The target is a DUF6922 domain-containing protein from Echinicola.

Target sequence: MKPIKSNTTYPNLPQRLFWDFDFDKLDWDKSYRTVIERVIERGTKTEWTEMTRYYGKNLIKSTLKNEINYLPKYAIDLVEQNFGLKRTQLKCYKKTQSRHQHWL

Starting binder sequence: NSRREARRARRRRLAKMDPALARELRRLVAEAGGDRRALERLRERGRRSMDERDFRDMNQYLDLVLASQ

Backbone model:
Amino acid sequence: MKPIKSNTTYPNLPQRLFWDFDFDKLDWDKSYRTVIERVIERGTKTEWTEMTRYYGKNLIKSTLKNEINYLPKYAIDLVEQNFGLKRTQLKCYKKTQSRHQHWL
Amino acid sequence: NSRREARRARRRRLAKMDPALARELRRLVAEAGGDRRALERLRERGRRSMDERDFRDMNQYLDLVLASQ
């Protein structure tokens, strides 16, 4: 079971981060994986703060470790800098490394 | 040869935009599978939702995709 939320006020995040969704119908609680990924890839510092306010660091870290399948290198760097995680702990990084086995 | 040139032009356009946006566009265009209506829906969604710079980049890319059909 995933934590639902730590606040009653929905996130103040802009439509531009979710341009390919029906923004008015976006379920912030069910879509946490997508929201976290988008903010990390394209969000401003203020938007990172808002994401962290709504979801909490524990959910964000768990999602990065276990559920997000892709982040570009610059975003992985930002995750290490801002959440105290090593890239080897991230699902997205482990998946990339498995395709680069020594024998290849 | 004109198909090869069109493919190169699309790749060059993607290379000039925000990498996250380029990744999303490449995936969504592939999912559209050449369906012009689906591609025009993507354009309209971008027009409503993106800042001016991102929309300009997406719009230029979609023009190249549609012209190569």

All structures and binding effects described here are computed, not measured.

With A to D at position 20, in the binder's second helix, the predicted hold on the target loosens. A methyl group gives way to a carboxylate, but neither the starting binder nor the variant can be placed reliably on the target, so no contact accounts for the loss. The starting binder remains the template, the design on which the next variant is built.

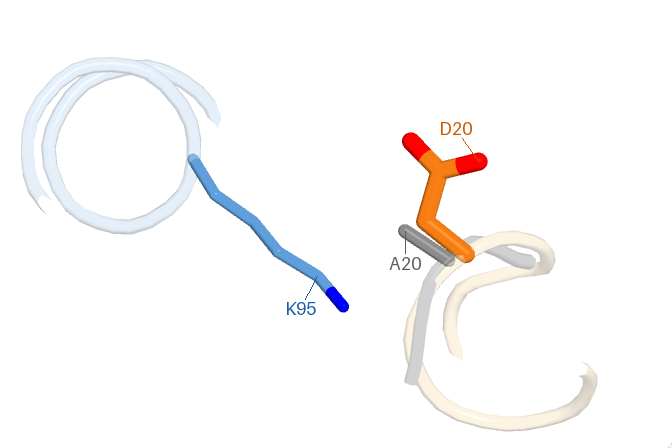
A to D at position 20 with target K95, the old binder overlaid on the new pose; in close-ups the old side chain is gray, the new one orange and target residues blue. In every panel, a dashed line is a polar contact in that particular model; only those that persist from model to model count as bonds in the text.

Introduced at the same site, A to E at position 20 is a predicted setback for binding. The placement is again uncertain. That both acids fare worse than alanine suggests that negative charge or added bulk is unwelcome here.

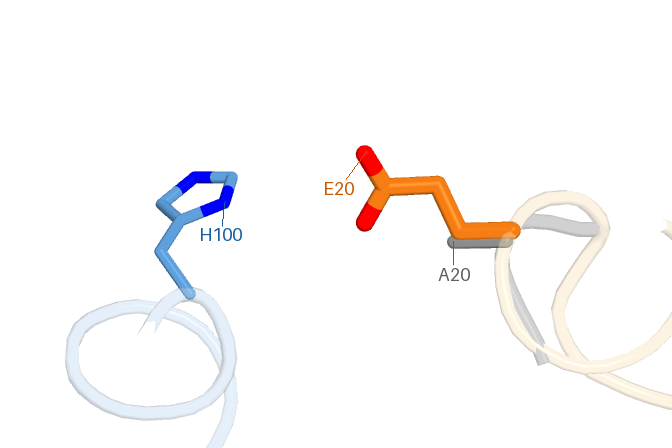
A to E at position 20 with target H100, the old binder overlaid on the new pose.

The binder is changed by M to E at position 50, in the loop after its third helix. What follows for predicted binding is impairment. A flexible, nonpolar side chain becomes a charged one, with no dependable structure to show what it meets.

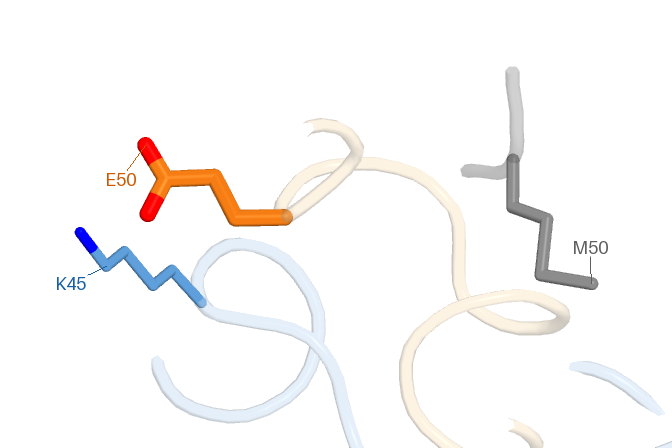
M to E at position 50 with target K45, the old binder overlaid on the new pose.

With M to V at position 50, the computed grip weakens. Valine is nonpolar but shorter and branched near the backbone. The binding geometry is unresolved, though hydrophobic character alone appears insufficient to replace methionine.

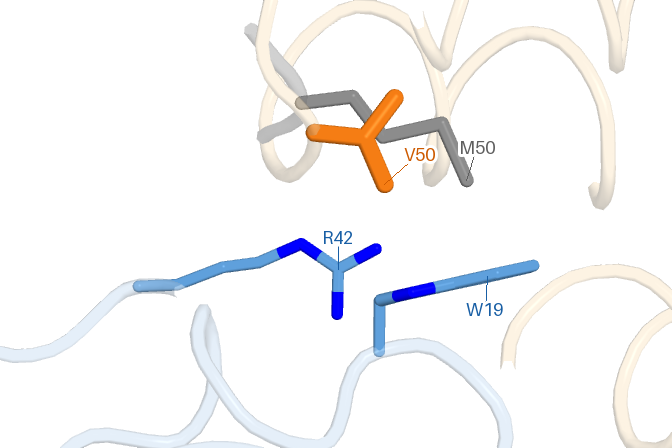
M to V at position 50 with target W19 and R42, the old binder overlaid on the new pose.

At the end of the third helix, S to K at position 49 is a neutral change for predicted binding. Trading a small hydroxyl for a long, positive side chain leaves the binder without a settled position on the target. The template keeps its serine.

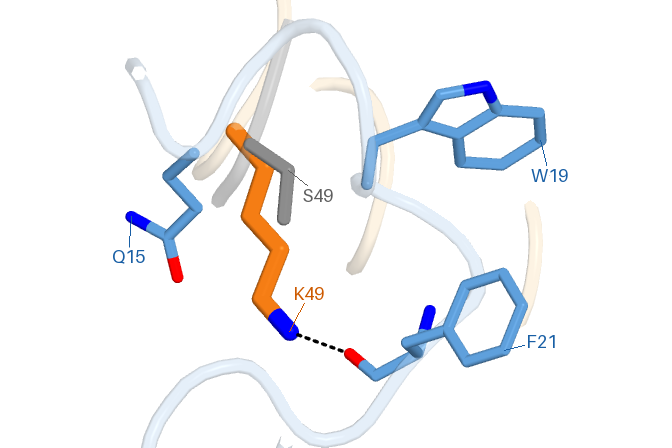
S to K at position 49 with target Q15, W19 and F21.

The second helix is changed by L to A at position 25, and predicted binding suffers. The mutation removes most of a hydrophobic side chain. This could cost packing within the binder or against the target, but the models are too uncertain to say which.

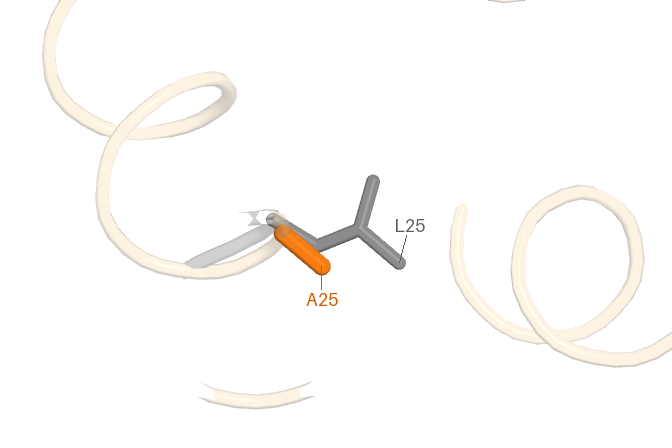
L to A at position 25, the old binder overlaid on the new pose, with no target residue near enough to draw.

With L to Y at position 42, in the third helix, the modelled hold is essentially unchanged. The larger aromatic side chain brings no trustworthy arrangement of the two proteins, and leucine stays.

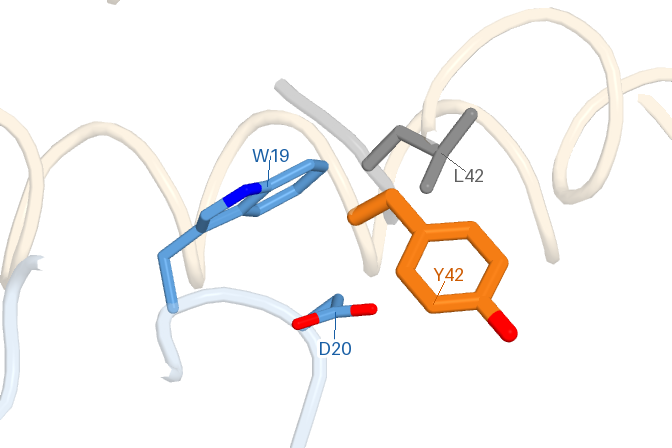
L to Y at position 42 with target W19 and D20.

Introduced into the binder's loop, M to W at position 50 is a setback for computed binding. No reliable contacts are available to explain it. Since an acid, a small branched residue and a large ring all fall short, methionine's combination of nonpolar length and flexibility may be what counts.

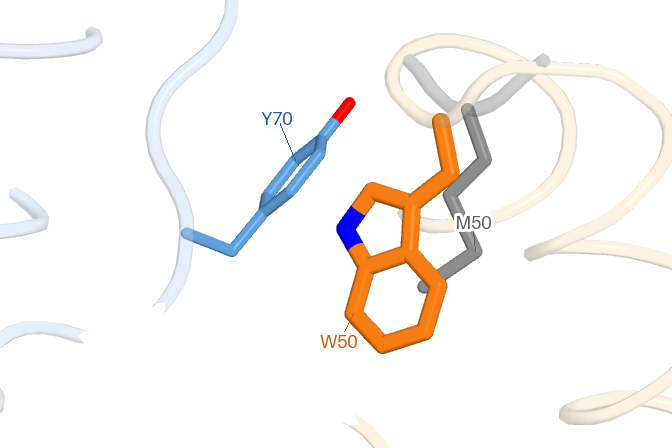
M to W at position 50 with target Y70, the old binder overlaid on the new pose.

The loop before the second helix is changed by D to Y at position 18. The predicted result is impairment. The binder loses a negative charge and a residue type that often caps the start of a helix. Either could matter, but its placement remains in doubt.

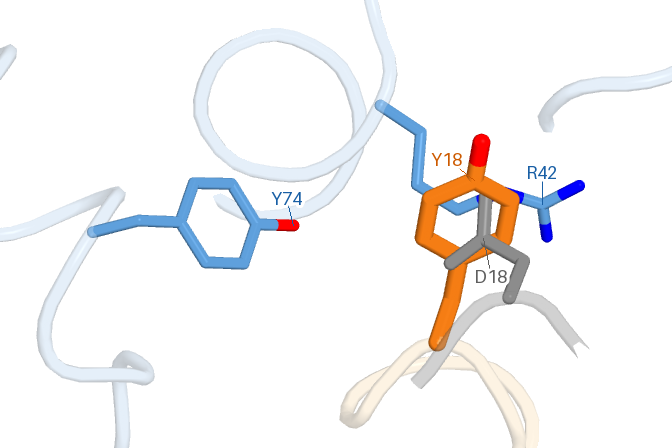
D to Y at position 18 with target R42 and Y74.

With R to G at position 23, the expected hold loosens. Glycine removes a positive charge and tends to destabilize a helix such as the binder's second. Without a credible model of the complex, these remain possible causes only.

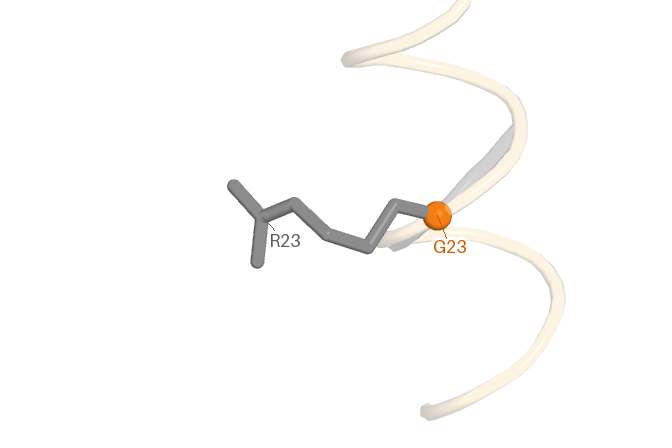
R to G at position 23, the old binder overlaid on the new pose, with no target residue near enough to draw.

Introduced into the second helix, E to Y at position 24 is a large improvement for predicted binding. The binder now takes up a well-defined position. Its tyrosine lies against target R38 and forms hydrogen bonds with target R38 and E41. An aromatic ring offers a flat surface to arginine, and a hydroxyl can both donate and accept hydrogen bonds, which plausibly suits this mixed-charge patch better than a glutamate that target E41 would repel. This variant becomes the template.

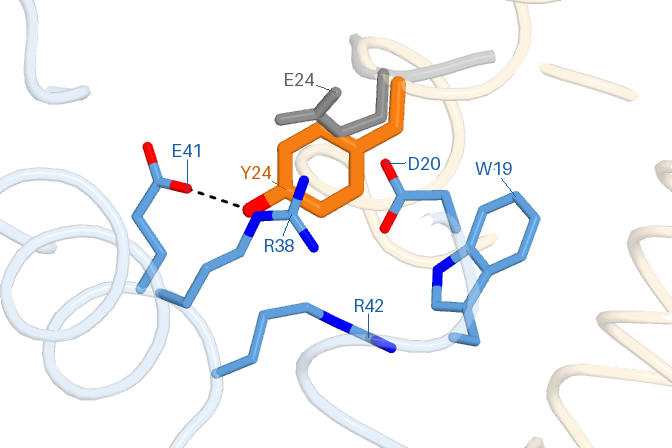
E to Y at position 24 with target W19, D20, R38, E41 and R42.

The new template is changed by Y to D at position 24. What follows is severe impairment of computed binding. The ring and hydroxyl that engaged target R38 and E41 are gone, and the binder's placement becomes uncertain again. Both acids fare poorly here, so offering an opposite charge to target R38 seems no substitute for tyrosine.

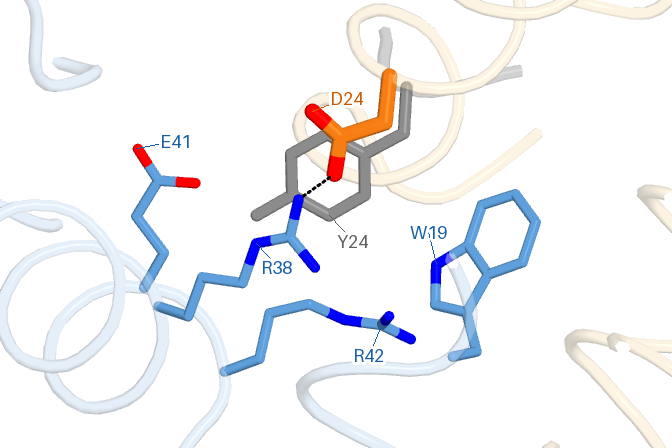
Y to D at position 24 with target W19, R38, E41 and R42.

With L to Q at position 21, also in the second helix, the predicted hold loosens sharply. The template's leucine rests against target W19, whereas the variant has no reliable docking position. A polar amide is probably a poor neighbor for the tryptophan ring, and it may also disturb the binder's own packing.

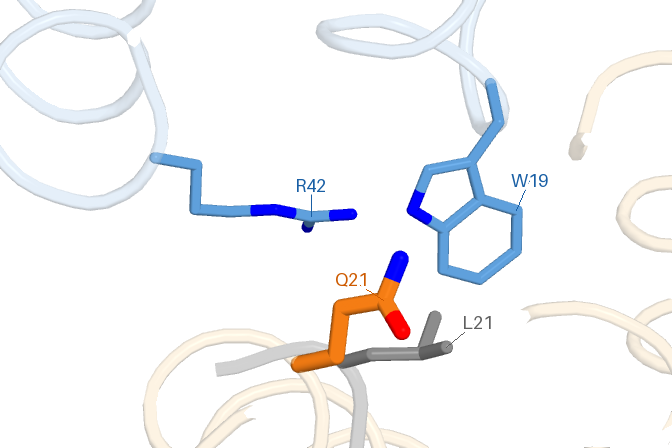
L to Q at position 21 with target W19 and R42.

In the loop after the third helix, D to T at position 51 is a setback for modelled binding. The aspartate only grazes target R16, while threonine makes fuller contact with it. Closer contact does not explain the loss, but the missing charge might, since an acid can attract arginine at a distance.

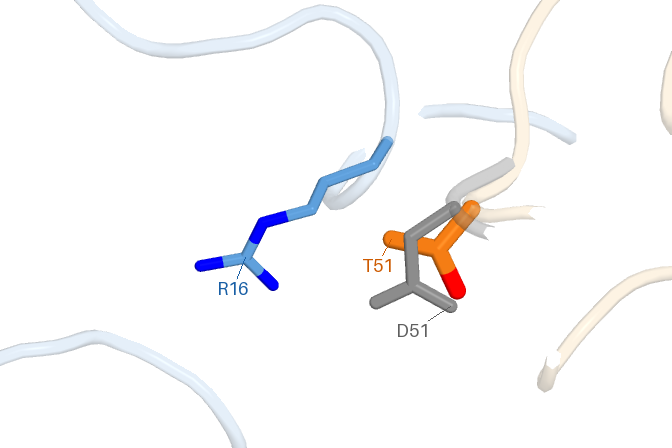
D to T at position 51 with target R16.

The binder is changed by A to S at position 20, and predicted binding falls steeply. Alanine fits against target E41 and R42. Serine keeps both contacts and adds hydrogen bonds to target E41 and Y74, so the contacts alone do not explain the outcome. The cost of burying a polar group may outweigh the new bonds, a reading consistent with the earlier results for both acids.

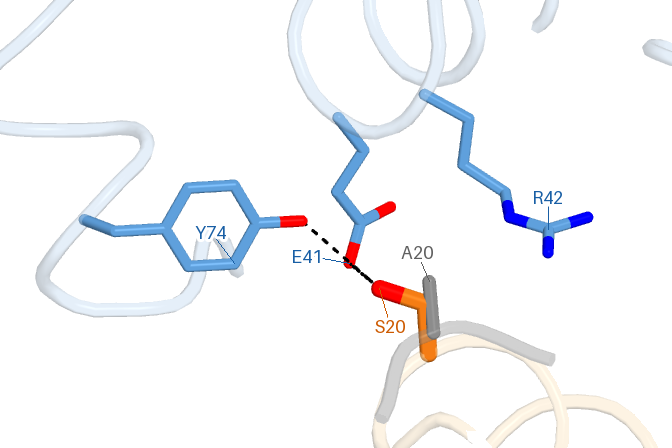
A to S at position 20 with target E41, R42 and Y74.

With R to G at position 45, in the third helix, the computed hold becomes much weaker. The arginine lies along target D20 and donates a hydrogen bond to the backbone of target F21. Glycine has no side chain to do either, and the complex loses its defined geometry. The arginine likely fastens this target loop, although glycine may also soften the binder's helix.

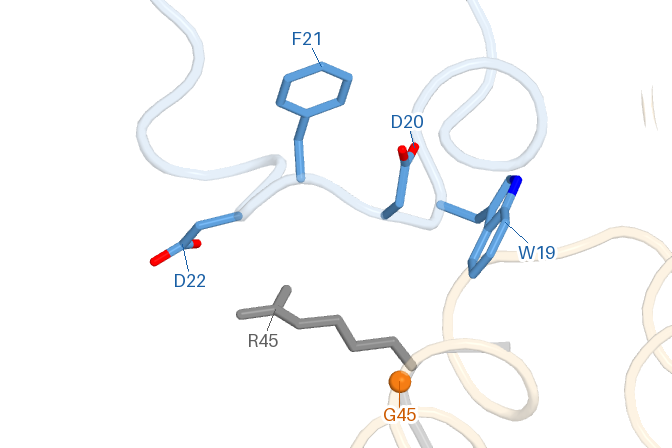
R to G at position 45 with target W19, D20, F21 and D22, the variant overlaid on the template's pose.

Introduced into the template, S to L at position 49 is an improvement for predicted binding. Serine touches target Q15 and W19 and forms a hydrogen bond with that glutamine. Leucine gives up the bond but keeps both neighbors, and its larger nonpolar surface probably covers the tryptophan better.

The rest of the interface adjusts too. Binder D18 gains a hydrogen bond to target Y74, binder P19 meets target P72, and binder R45 bonds to the backbone of target W19. Meanwhile binder A20 loses contact with target R42, and binder L21 with target W19. The benefit may therefore be partly indirect. This variant becomes the template.

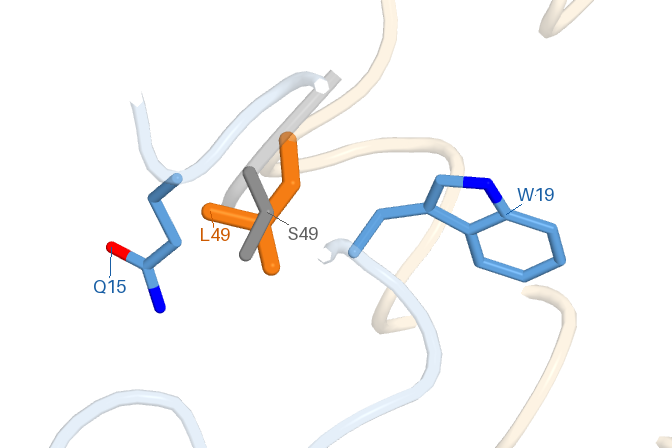
S to L at position 49 with target Q15 and W19.

The second helix is changed by L to F at position 25, with no net effect on expected binding. Either side chain sits against target W19, and in the variant binder L21 also reaches target R42. Given the earlier loss with alanine, the site appears to need nonpolar bulk without requiring a ring. Leucine is retained.

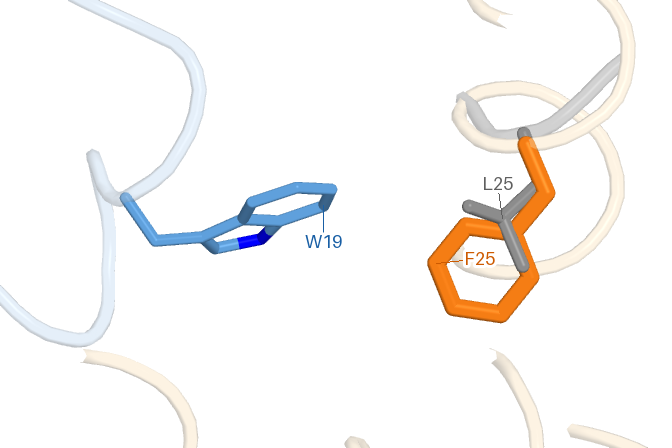
L to F at position 25 with target W19.

With L to E at position 49, the predicted hold loosens greatly. Leucine's contacts with target Q15 and W19 give way to an uncertain placement of the whole binder. A carboxylate is probably costly to strip of water beside the tryptophan. Lysine, with its longer hydrocarbon stem, was neutral here, but on a template that lacked a defined position to lose.

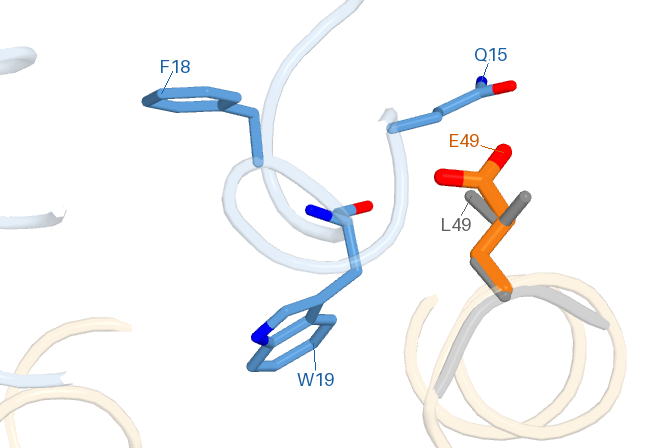
L to E at position 49 with target Q15, F18 and W19, the variant overlaid on the template's pose.

The best design overall carries two mutations, E to Y at position 24 and S to L at position 49. Its predicted binding is far better than that of the starting binder, and its interface is modelled with confidence.

Final binder sequence: NSRREARRARRRRLAKMDPALARYLRRLVAEAGGDRRALERLRERGRRLMDERDFRDMNQYLDLVLASQ

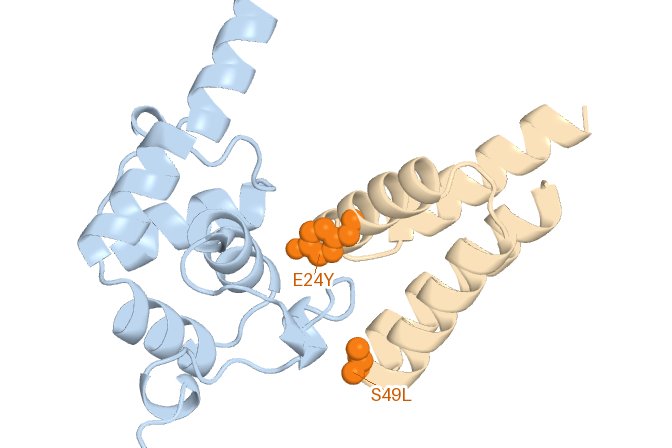
The final complex, with the target pale blue, the binder pale orange and the side chains that differ from the start as orange spheres.

The predictions favor a binder that surrounds target W19 with nonpolar side chains, supplied here by binder L25, L28, L42, L49, M50 and M58. Leucine does best among the residues tried at position 49, methionine at position 50, and leucine or phenylalanine serves at position 25. Binder R45 secures the same target loop through hydrogen bonds to its backbone.

At the target's R38, E41 and R42, the predictions favor tyrosine at binder position 24 and a small, nonpolar alanine at position 20. Complementary charges surround them: binder D18 and D54 pair with target R42, binder R23 with target E37 and E41, and binder R27 with target D20, although that arginine also lies close to the like charge of target R38. Binder P19 adds contact with target P72 and Y74.

The models disfavor acids at binder positions 20, 24, 49 and 50, glutamine at 21, glycine in place of arginine at 23 or 45, and the tested replacements of aspartate at 18 and 51. As serine at position 20 shows, extra hydrogen bonds do not by themselves mean stronger predicted binding.